# An antibody Fv at the helical surface of a phasin

The binder covered a helical surface of a phasin protein from an unclassified Marinobacterium, where glutamates, glutamines and basic residues lay alongside a small alanine-rich patch.

Target sequence: MFQDMTKLFEQSVESFQELAKVQQEMLQRITNQQIEYTQQCIQATMNQANSLQGLKSPEEFIEAQKEYTQRLEAALKAAAEQNMKTVQNAQEEIQKIASQSMGGK

Starting Fv: VH: QVQLQQSGAELMKPGASVKISCKATGYTFTDYYMEWVKQRPGHGLEWIGEINLLLDATNYNEKFKGKATFTADTSSNTAYMQLSSLTSEDSAVYYCARRNPFDGNDIDYWGQGTSVTVSS VL: DIKMTQSPSSMYASLGERVTITCKASQDIFREVSWFQQKPGKSPKTLIYRAKNLADGVPSRFSGSGSGQDYSLTISSLEYEDMGIYYCLQNFLLPYTFGSGTKLEIK

This is the structural model for those sequences.
Amino acid sequence: MFQDMTKLFEQSVESFQELAKVQQEMLQRITNQQIEYTQQCIQATMNQANSLQGLKSPEEFIEAQKEYTQRLEAALKAAAEQNMKTVQNAQEEIQKIASQSMGGK
Amino acid sequence: QVQLQQSGAELMKPGASVKISCKATGYTFTDYYMEWVKQRPGHGLEWIGEINLLLDATNYNEKFKGKATFTADTSSNTAYMQLSSLTSEDSAVYYCARRNPFDGNDIDYWGQGTSVTVSS
Amino acid sequence: DIKMTQSPSSMYASLGERVTITCKASQDIFREVSWFQQKPGKSPKTLIYRAKNLADGVPSRFSGSGSGQDYSLTISSLEYEDMGIYYCLQNFLLPYTFGSGTKLEIK
């Protein structure tokens, strides 16, 4: 009886600590992903600004800006999909931990 | 199936430049990053840098800035790395590798490697 | 830059033995570590990603663990085909950095 209650307490603490690690890792990964995409978008903007200096006509300028905007939109969509996958992976890991705790009662 | 096919071995003179190609098949080229890795005997693996093919944006390891230049041709699904001002320290096997930003952020497929030998 | 300190640099082990290889990061990398195997004359092959996830087609005798700064790769029962060089990689912050490698030889 006494050893069983101590074991259940220790298992509950271990499960909570694992859940906290999963949440912390998810948030850190999302943060790093946002920083990475922001820096890459800044680089792409500077590259676009440099390439515009060589253009001869308003038509070339407009087409270059359309292409740049399309690439930026695709990158923002990819960043959102990556964040959604990061959340999904964390949810799957949380369910795995919960299933192990249910087996432990 | 994902395949990264690299160009063949190169024998180069000091001071020359070399351009290594990496042709990707079996996936959407612009959805993934291309990584470049150097392997010298006794020095293990070194990350040279990467290219984001959606944004045409590059990240270089500071050790390789000025040495390596990444480009790509999305019409041929081919990434390139140019090494400039070659010295004997550039003699190595060079790998391209795909980084999956959506699942684990891991390097998941590797090219076969390109041996570069710089003769003195 | 994040330094990955891998140990041991080389080891001998017997078939069926449990083998553990470690990597220590110079800062918390939040389980953003991968493990690779490189057999002689071959390209590296991914074994583990995000510290503990087994890559497709990798035998279940391989496992990864760790958190914070301390990570390990374990082979539960060594097989002859496991001979080669093993590397860890942190992919938490640029520039990505590899451990120095562990050469695993079988007696």

Binder residues are marked HC (heavy chain) or LC (light chain) and numbered sequentially along each chain; unmarked residues belong to the target. All structures and changes in binding were computed, and none was measured. Each variant was made from, and compared with, the best design so far, called the parent.

## The HC loops and CDR-L3

With HC N52Q + L54I, predicted affinity was much lower. In the parent, HC Asn52 hydrogen-bonded to Gln40, and HC Leu54 rested on Ala74 and Ala75. A longer amide or an earlier branch point may have spoiled this fit, but the variant could not be placed reliably.

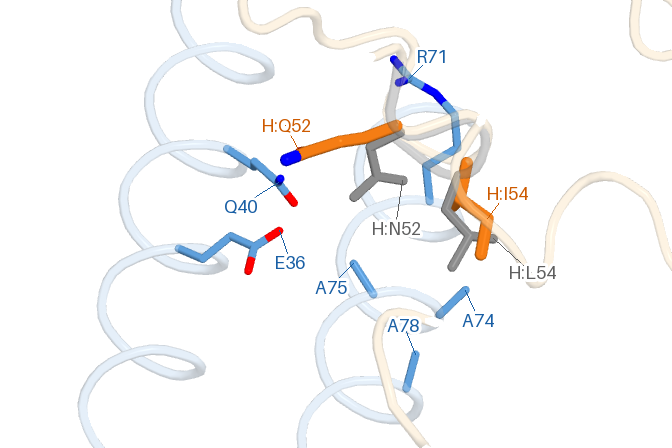
HC N52Q + L54I overlaid on the parent's pose near Gln40, Ala74 and Ala75, with old side chains gray, new ones orange and target residues blue. The close-ups each come from a single predicted structure, whose polar contacts are dashed; the text counts only contacts that most of the models share.

HC A57V + D103G was also predicted to bind much more weakly. HC Ala57 had lain against Gln40 and Gln43, and HC Asp103 against Lys85. No dependable complex emerged to explain the loss.

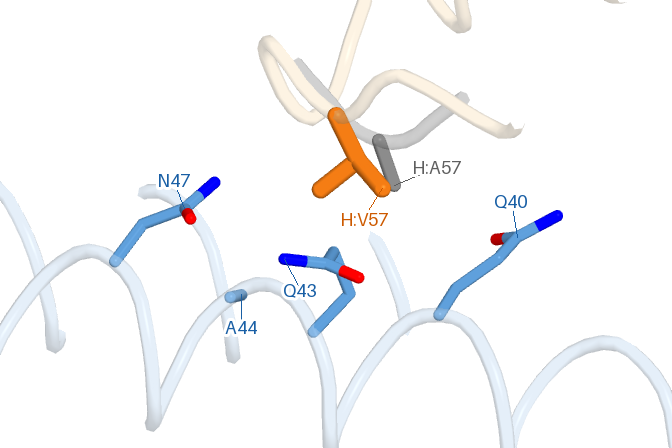
HC A57V beside Gln40, Gln43 and Ala44.

HC F102L + G104D with LC L93N left predicted affinity about unchanged. HC Leu102 retained the phenylalanine's contacts with Glu81 and Gln82 but not Ala78, while HC Asp104 added a hydrogen bond to Asn89. LC residue 93 only grazed Asn32 in either form.

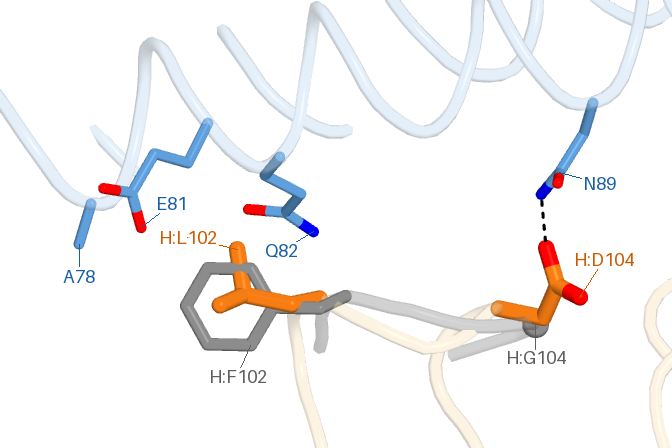
HC F102L + G104D near Ala78, Glu81, Gln82 and Asn89.

HC F102L + D103Q with LC L94K was predicted to bind more tightly and became the parent. Where leucine had made no lasting contact, LC Lys94 formed a salt bridge to Glu36, joining HC Arg99 at that acid. HC Leu102 again covered Glu81 and Gln82, and HC Gln103 let go of Lys85. The added charge pair was a plausible source of the gain, although it was not tested alone.

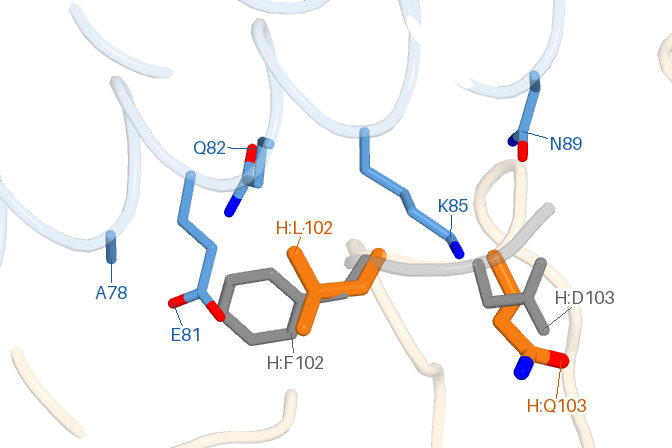
HC F102L + D103Q near Glu81, Gln82 and Lys85.

For HC L54N + L102F, predicted affinity was far lower. No reliable pose was found. Because HC Phe102 had fitted against Glu81 and Gln82 in the starting design, the likelier cause was replacing HC Leu54 with a polar amide opposite the methyl groups of Ala74 and Ala75.

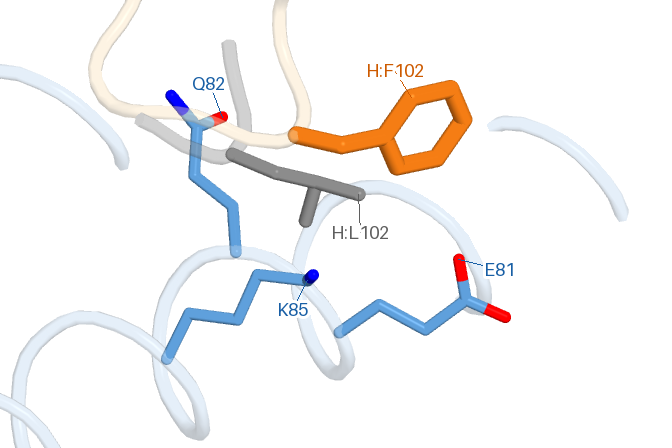
HC L102F beside Glu81, Gln82 and Lys85.

HC G104D with LC Y96W gave higher predicted affinity, and both mutations were kept. HC Asp104 hydrogen-bonded to Asn89, which glycine had not engaged, and neighbouring HC Asn105 gained a bond to Gln82. Neither aromatic residue at LC 96 touched the target consistently. HC G104D had already appeared in a neutral variant, so the gain may have depended on the tryptophan or the altered parent.

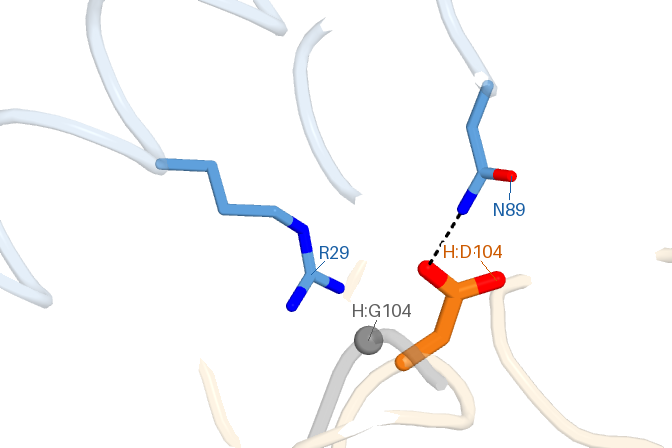
HC G104D near Arg29 and Asn89.

## CDR-L1 and CDR-H2

Predicted affinity was higher for HC E50D with LC F30G, which became the parent. HC Asp50 remained near Glu36, though its shorter side chain may have eased the repulsion, and HC Tyr33 now settled against that glutamate. LC Gly30 gave up the ring's packing on Gln24, Glu25 and Gln28, so the contacts offered no clear account of the gain.

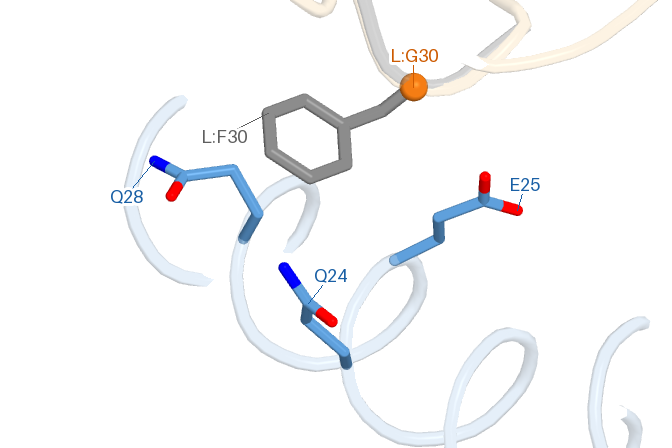
LC F30G opposite Gln24, Glu25 and Gln28.

HC D50E + A57V with LC G30F was predicted to bind more weakly. LC Phe30 recovered its packing and HC Val57 reached Ala44, while HC Glu50 still faced a like charge. However, HC Tyr33 lost Glu36 and HC Leu55 lost Cys41. The larger side chains may have gained contact at the expense of the surrounding fit.

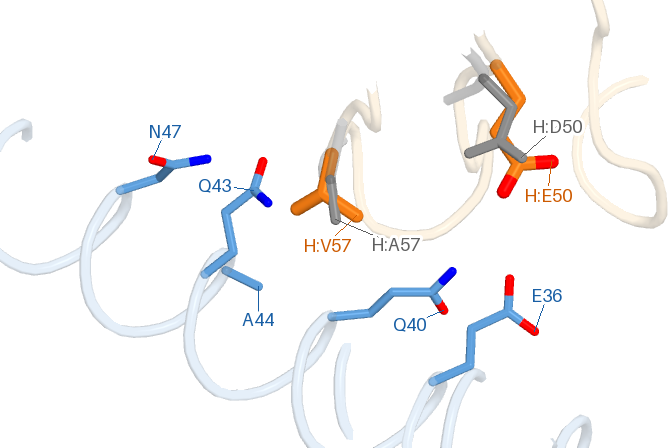
HC D50E + A57V near Glu36, Gln40, Gln43 and Ala44.

LC D28Y + R31H had much lower predicted affinity. LC Asp28 had paired with Lys21, and LC Arg31 with both Glu25 and Glu93. In a shifted pose, LC Tyr28 lay on Val22, Glu25 and Glu93, while the shorter, largely neutral LC His31 held no partner. The new packing apparently did not make up for the salt bridges.

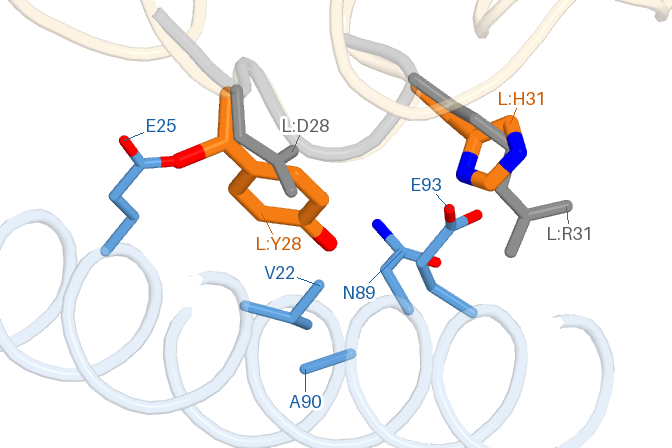
LC D28Y + R31H near Val22, Glu25 and Glu93, with the parent overlaid on the new pose.

HC D56E + N105K with LC R31K made little difference to predicted affinity. LC Lys31 kept the salt bridge to Glu25 but not to Glu93, and both mutated HC positions stayed peripheral. CDR-H3 traded contacts: HC Leu102 left Glu81 and Gln82, while HC Asp104 picked up Gln33, Gln82 and Lys85, possibly balancing the losses.

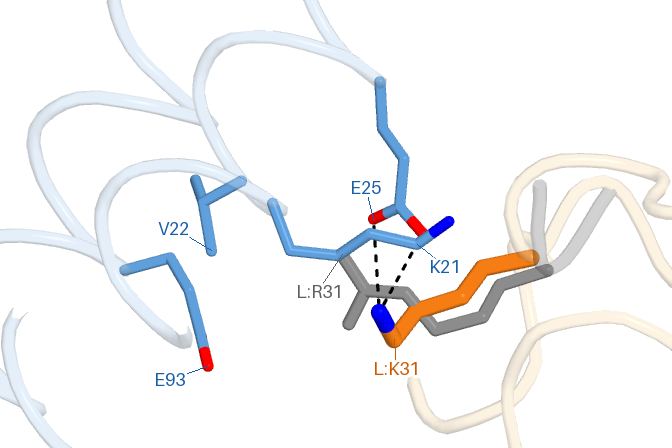
LC R31K near Glu25 and Glu93.

HC A57S with LC R50N was predicted to bind about as tightly as the parent. The small HC Ser57 preserved alanine's packing and bonded to the Gln40 backbone. LC Asn50 exchanged a salt bridge with Glu93 for a hydrogen bond to Arg29, and HC Asp104 lost its bond to Asn89.

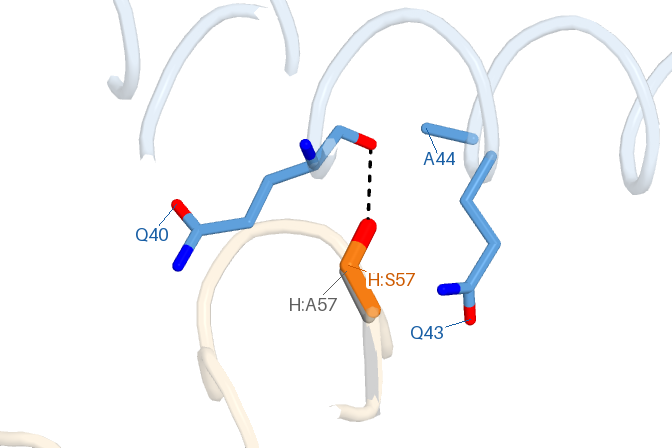
HC A57S beside Gln40, Gln43 and Ala44.

With HC L55K + A57V, predicted affinity was far lower. HC Leu55 had nestled among Gln40, Cys41, Ala44 and Ala75, a largely nonpolar site probably ill suited to a charge. The Fv adopted a different pose, in which HC Lys55 merely brushed Gln39 and HC Val57 skimmed Asn32.

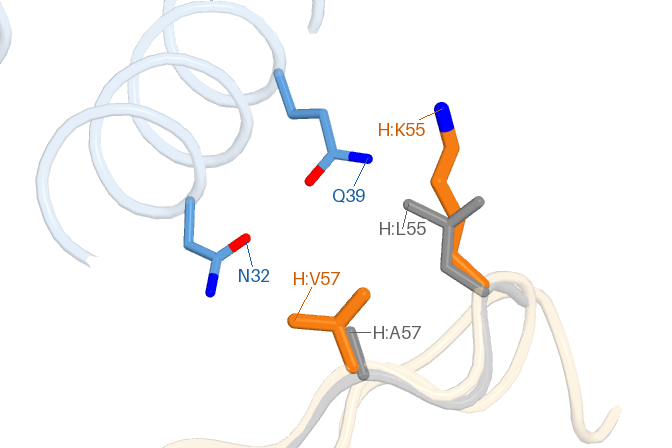
HC L55K + A57V near Asn32 and Gln39, with the parent overlaid on the new pose.

## Glu36 and the surrounding surface

HC R99N + L102E with LC F92Y was predicted to bind more weakly. HC Asn99 lost the salt bridge to Glu36, and HC Glu102 abandoned Glu81 and Gln82, perhaps repelled by the former. LC Tyr92 reproduced phenylalanine's contacts with Gln28 and Asn32, pointing to the HC mutations as the likelier causes.

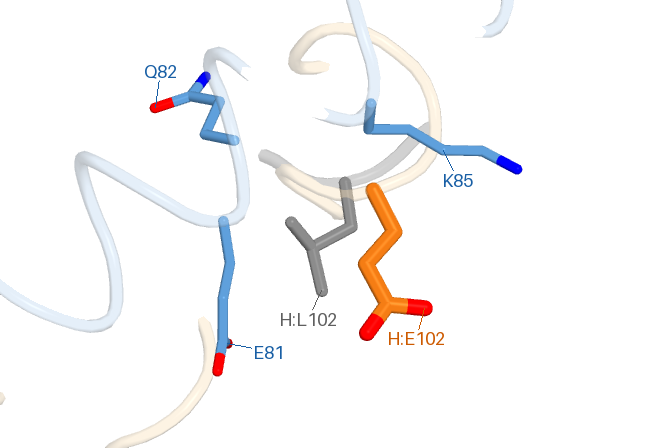
HC L102E near Glu81, Gln82 and Lys85.

After HC Y33M + D56K, predicted affinity was essentially level. HC Tyr33 had touched Glu36 and hydrogen-bonded to Gln40, whereas methionine leaned on Tyr37, perhaps in compensation. HC residue 56 scarcely reached Gln43 and Asn47 with either charge.

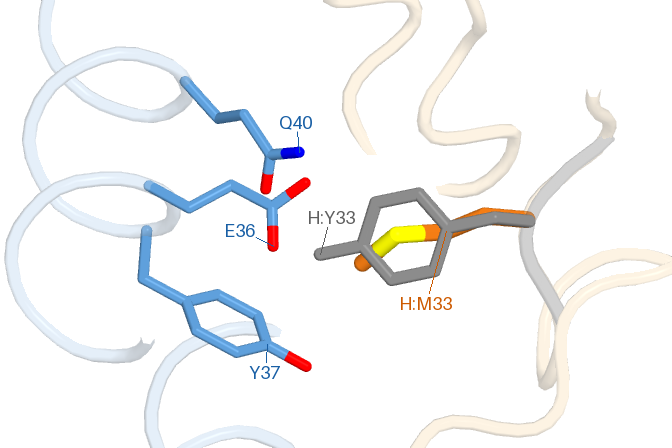
HC Y33M among Glu36, Tyr37 and Gln40.

LC R31D + K94T gave lower predicted affinity. The salt bridges from these positions to Glu25, Glu93 and Glu36 disappeared, and neither replacement found a stable partner. This was consistent with a preference for positive charge opposite those acids, though the two effects were not separated.

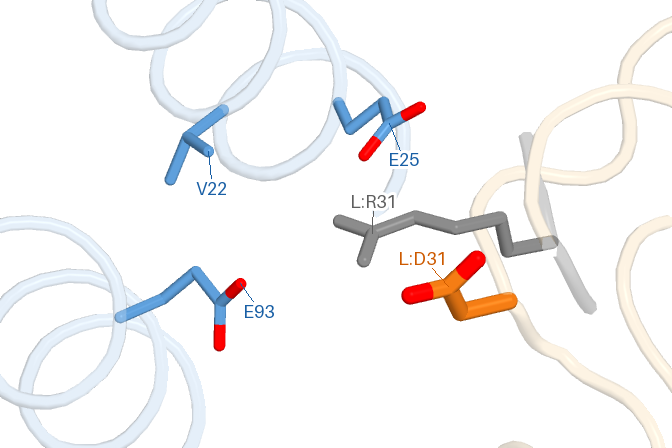
LC R31D near Val22, Glu25 and Glu93.

## The edges at Gln43 and Glu25

HC N52T + T58A + L102F was predicted to bind more weakly. HC Thr52 still touched Gln40 but lacked asparagine's hydrogen bond, and HC Ala58 held Gln43 only through its backbone. HC Phe102 met the same residues as leucine, suggesting that the missing side-chain bonds mattered more.

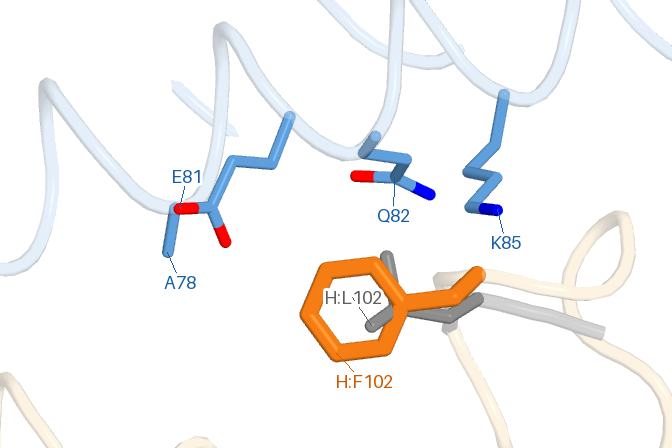
HC L102F near Ala78, Glu81 and Gln82.

HC T58S with LC G30N had a predicted affinity similar to the parent's. HC Ser58 kept only the backbone bond to Gln43. Where glycine had hardly made contact, LC Asn30 lay against Glu25 and Gln28 and bonded to the Glu25 backbone, possibly offsetting that loss.

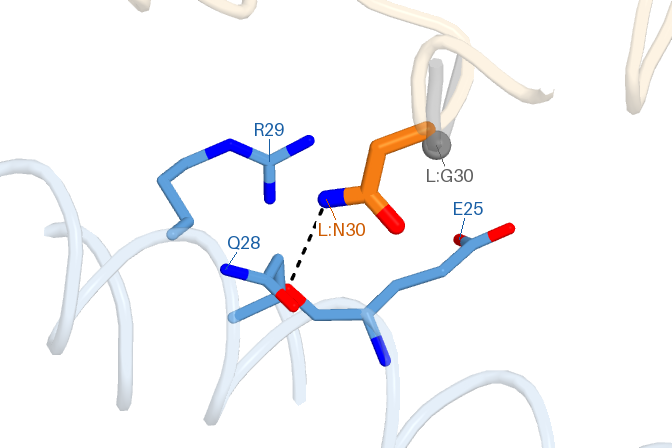
LC G30N beside Glu25, Gln28 and Arg29.

## The interface as a whole

The best design carried HC E50D + F102L + D103Q + G104D and LC F30G + L94K + Y96W. It was predicted to bind much more tightly than the starting Fv, and its interface was modelled with confidence.

Final Fv: VH: QVQLQQSGAELMKPGASVKISCKATGYTFTDYYMEWVKQRPGHGLEWIGDINLLLDATNYNEKFKGKATFTADTSSNTAYMQLSSLTSEDSAVYYCARRNPLQDNDIDYWGQGTSVTVSS VL: DIKMTQSPSSMYASLGERVTITCKASQDIGREVSWFQQKPGKSPKTLIYRAKNLADGVPSRFSGSGSGQDYSLTISSLEYEDMGIYYCLQNFLKPWTFGSGTKLEIK

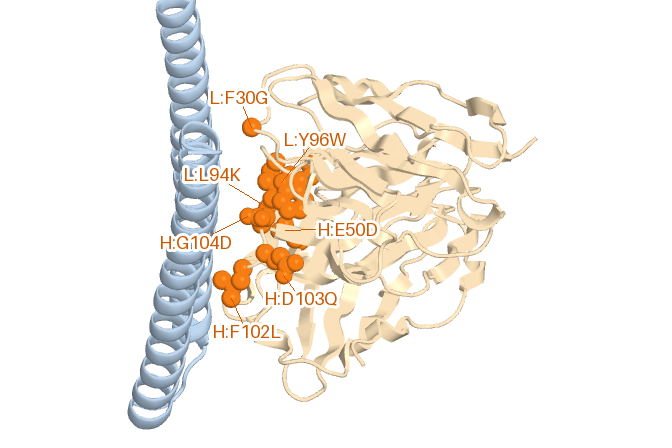
The final complex, with the target pale blue, the binder pale orange and the mutated side chains as orange spheres.

The predictions favored positive side chains opposite the target's acids: HC Arg99 and LC Lys94 at Glu36, and arginine or lysine at LC 31 for Glu25. They also favored leucines at HC 54 and 55 on the alanine-rich patch, HC Asn52 bonding to Gln40, and a small residue at HC 57. The preferred combination included the shorter acid at HC 50, leucine at HC 102 against Glu81 and Gln82, aspartate at HC 104 near Asn89, and aspartate at LC 28 beside Lys21. HC 33, HC 56 and LC 30 tolerated some variation.

The predictions disfavored variants with polar or charged replacements for the interface leucines, neutral or acidic replacements for the basic residues at HC 99, LC 31 and LC 94, or valine at HC 57. Because every variant combined mutations, each preference at a single position remained an inference.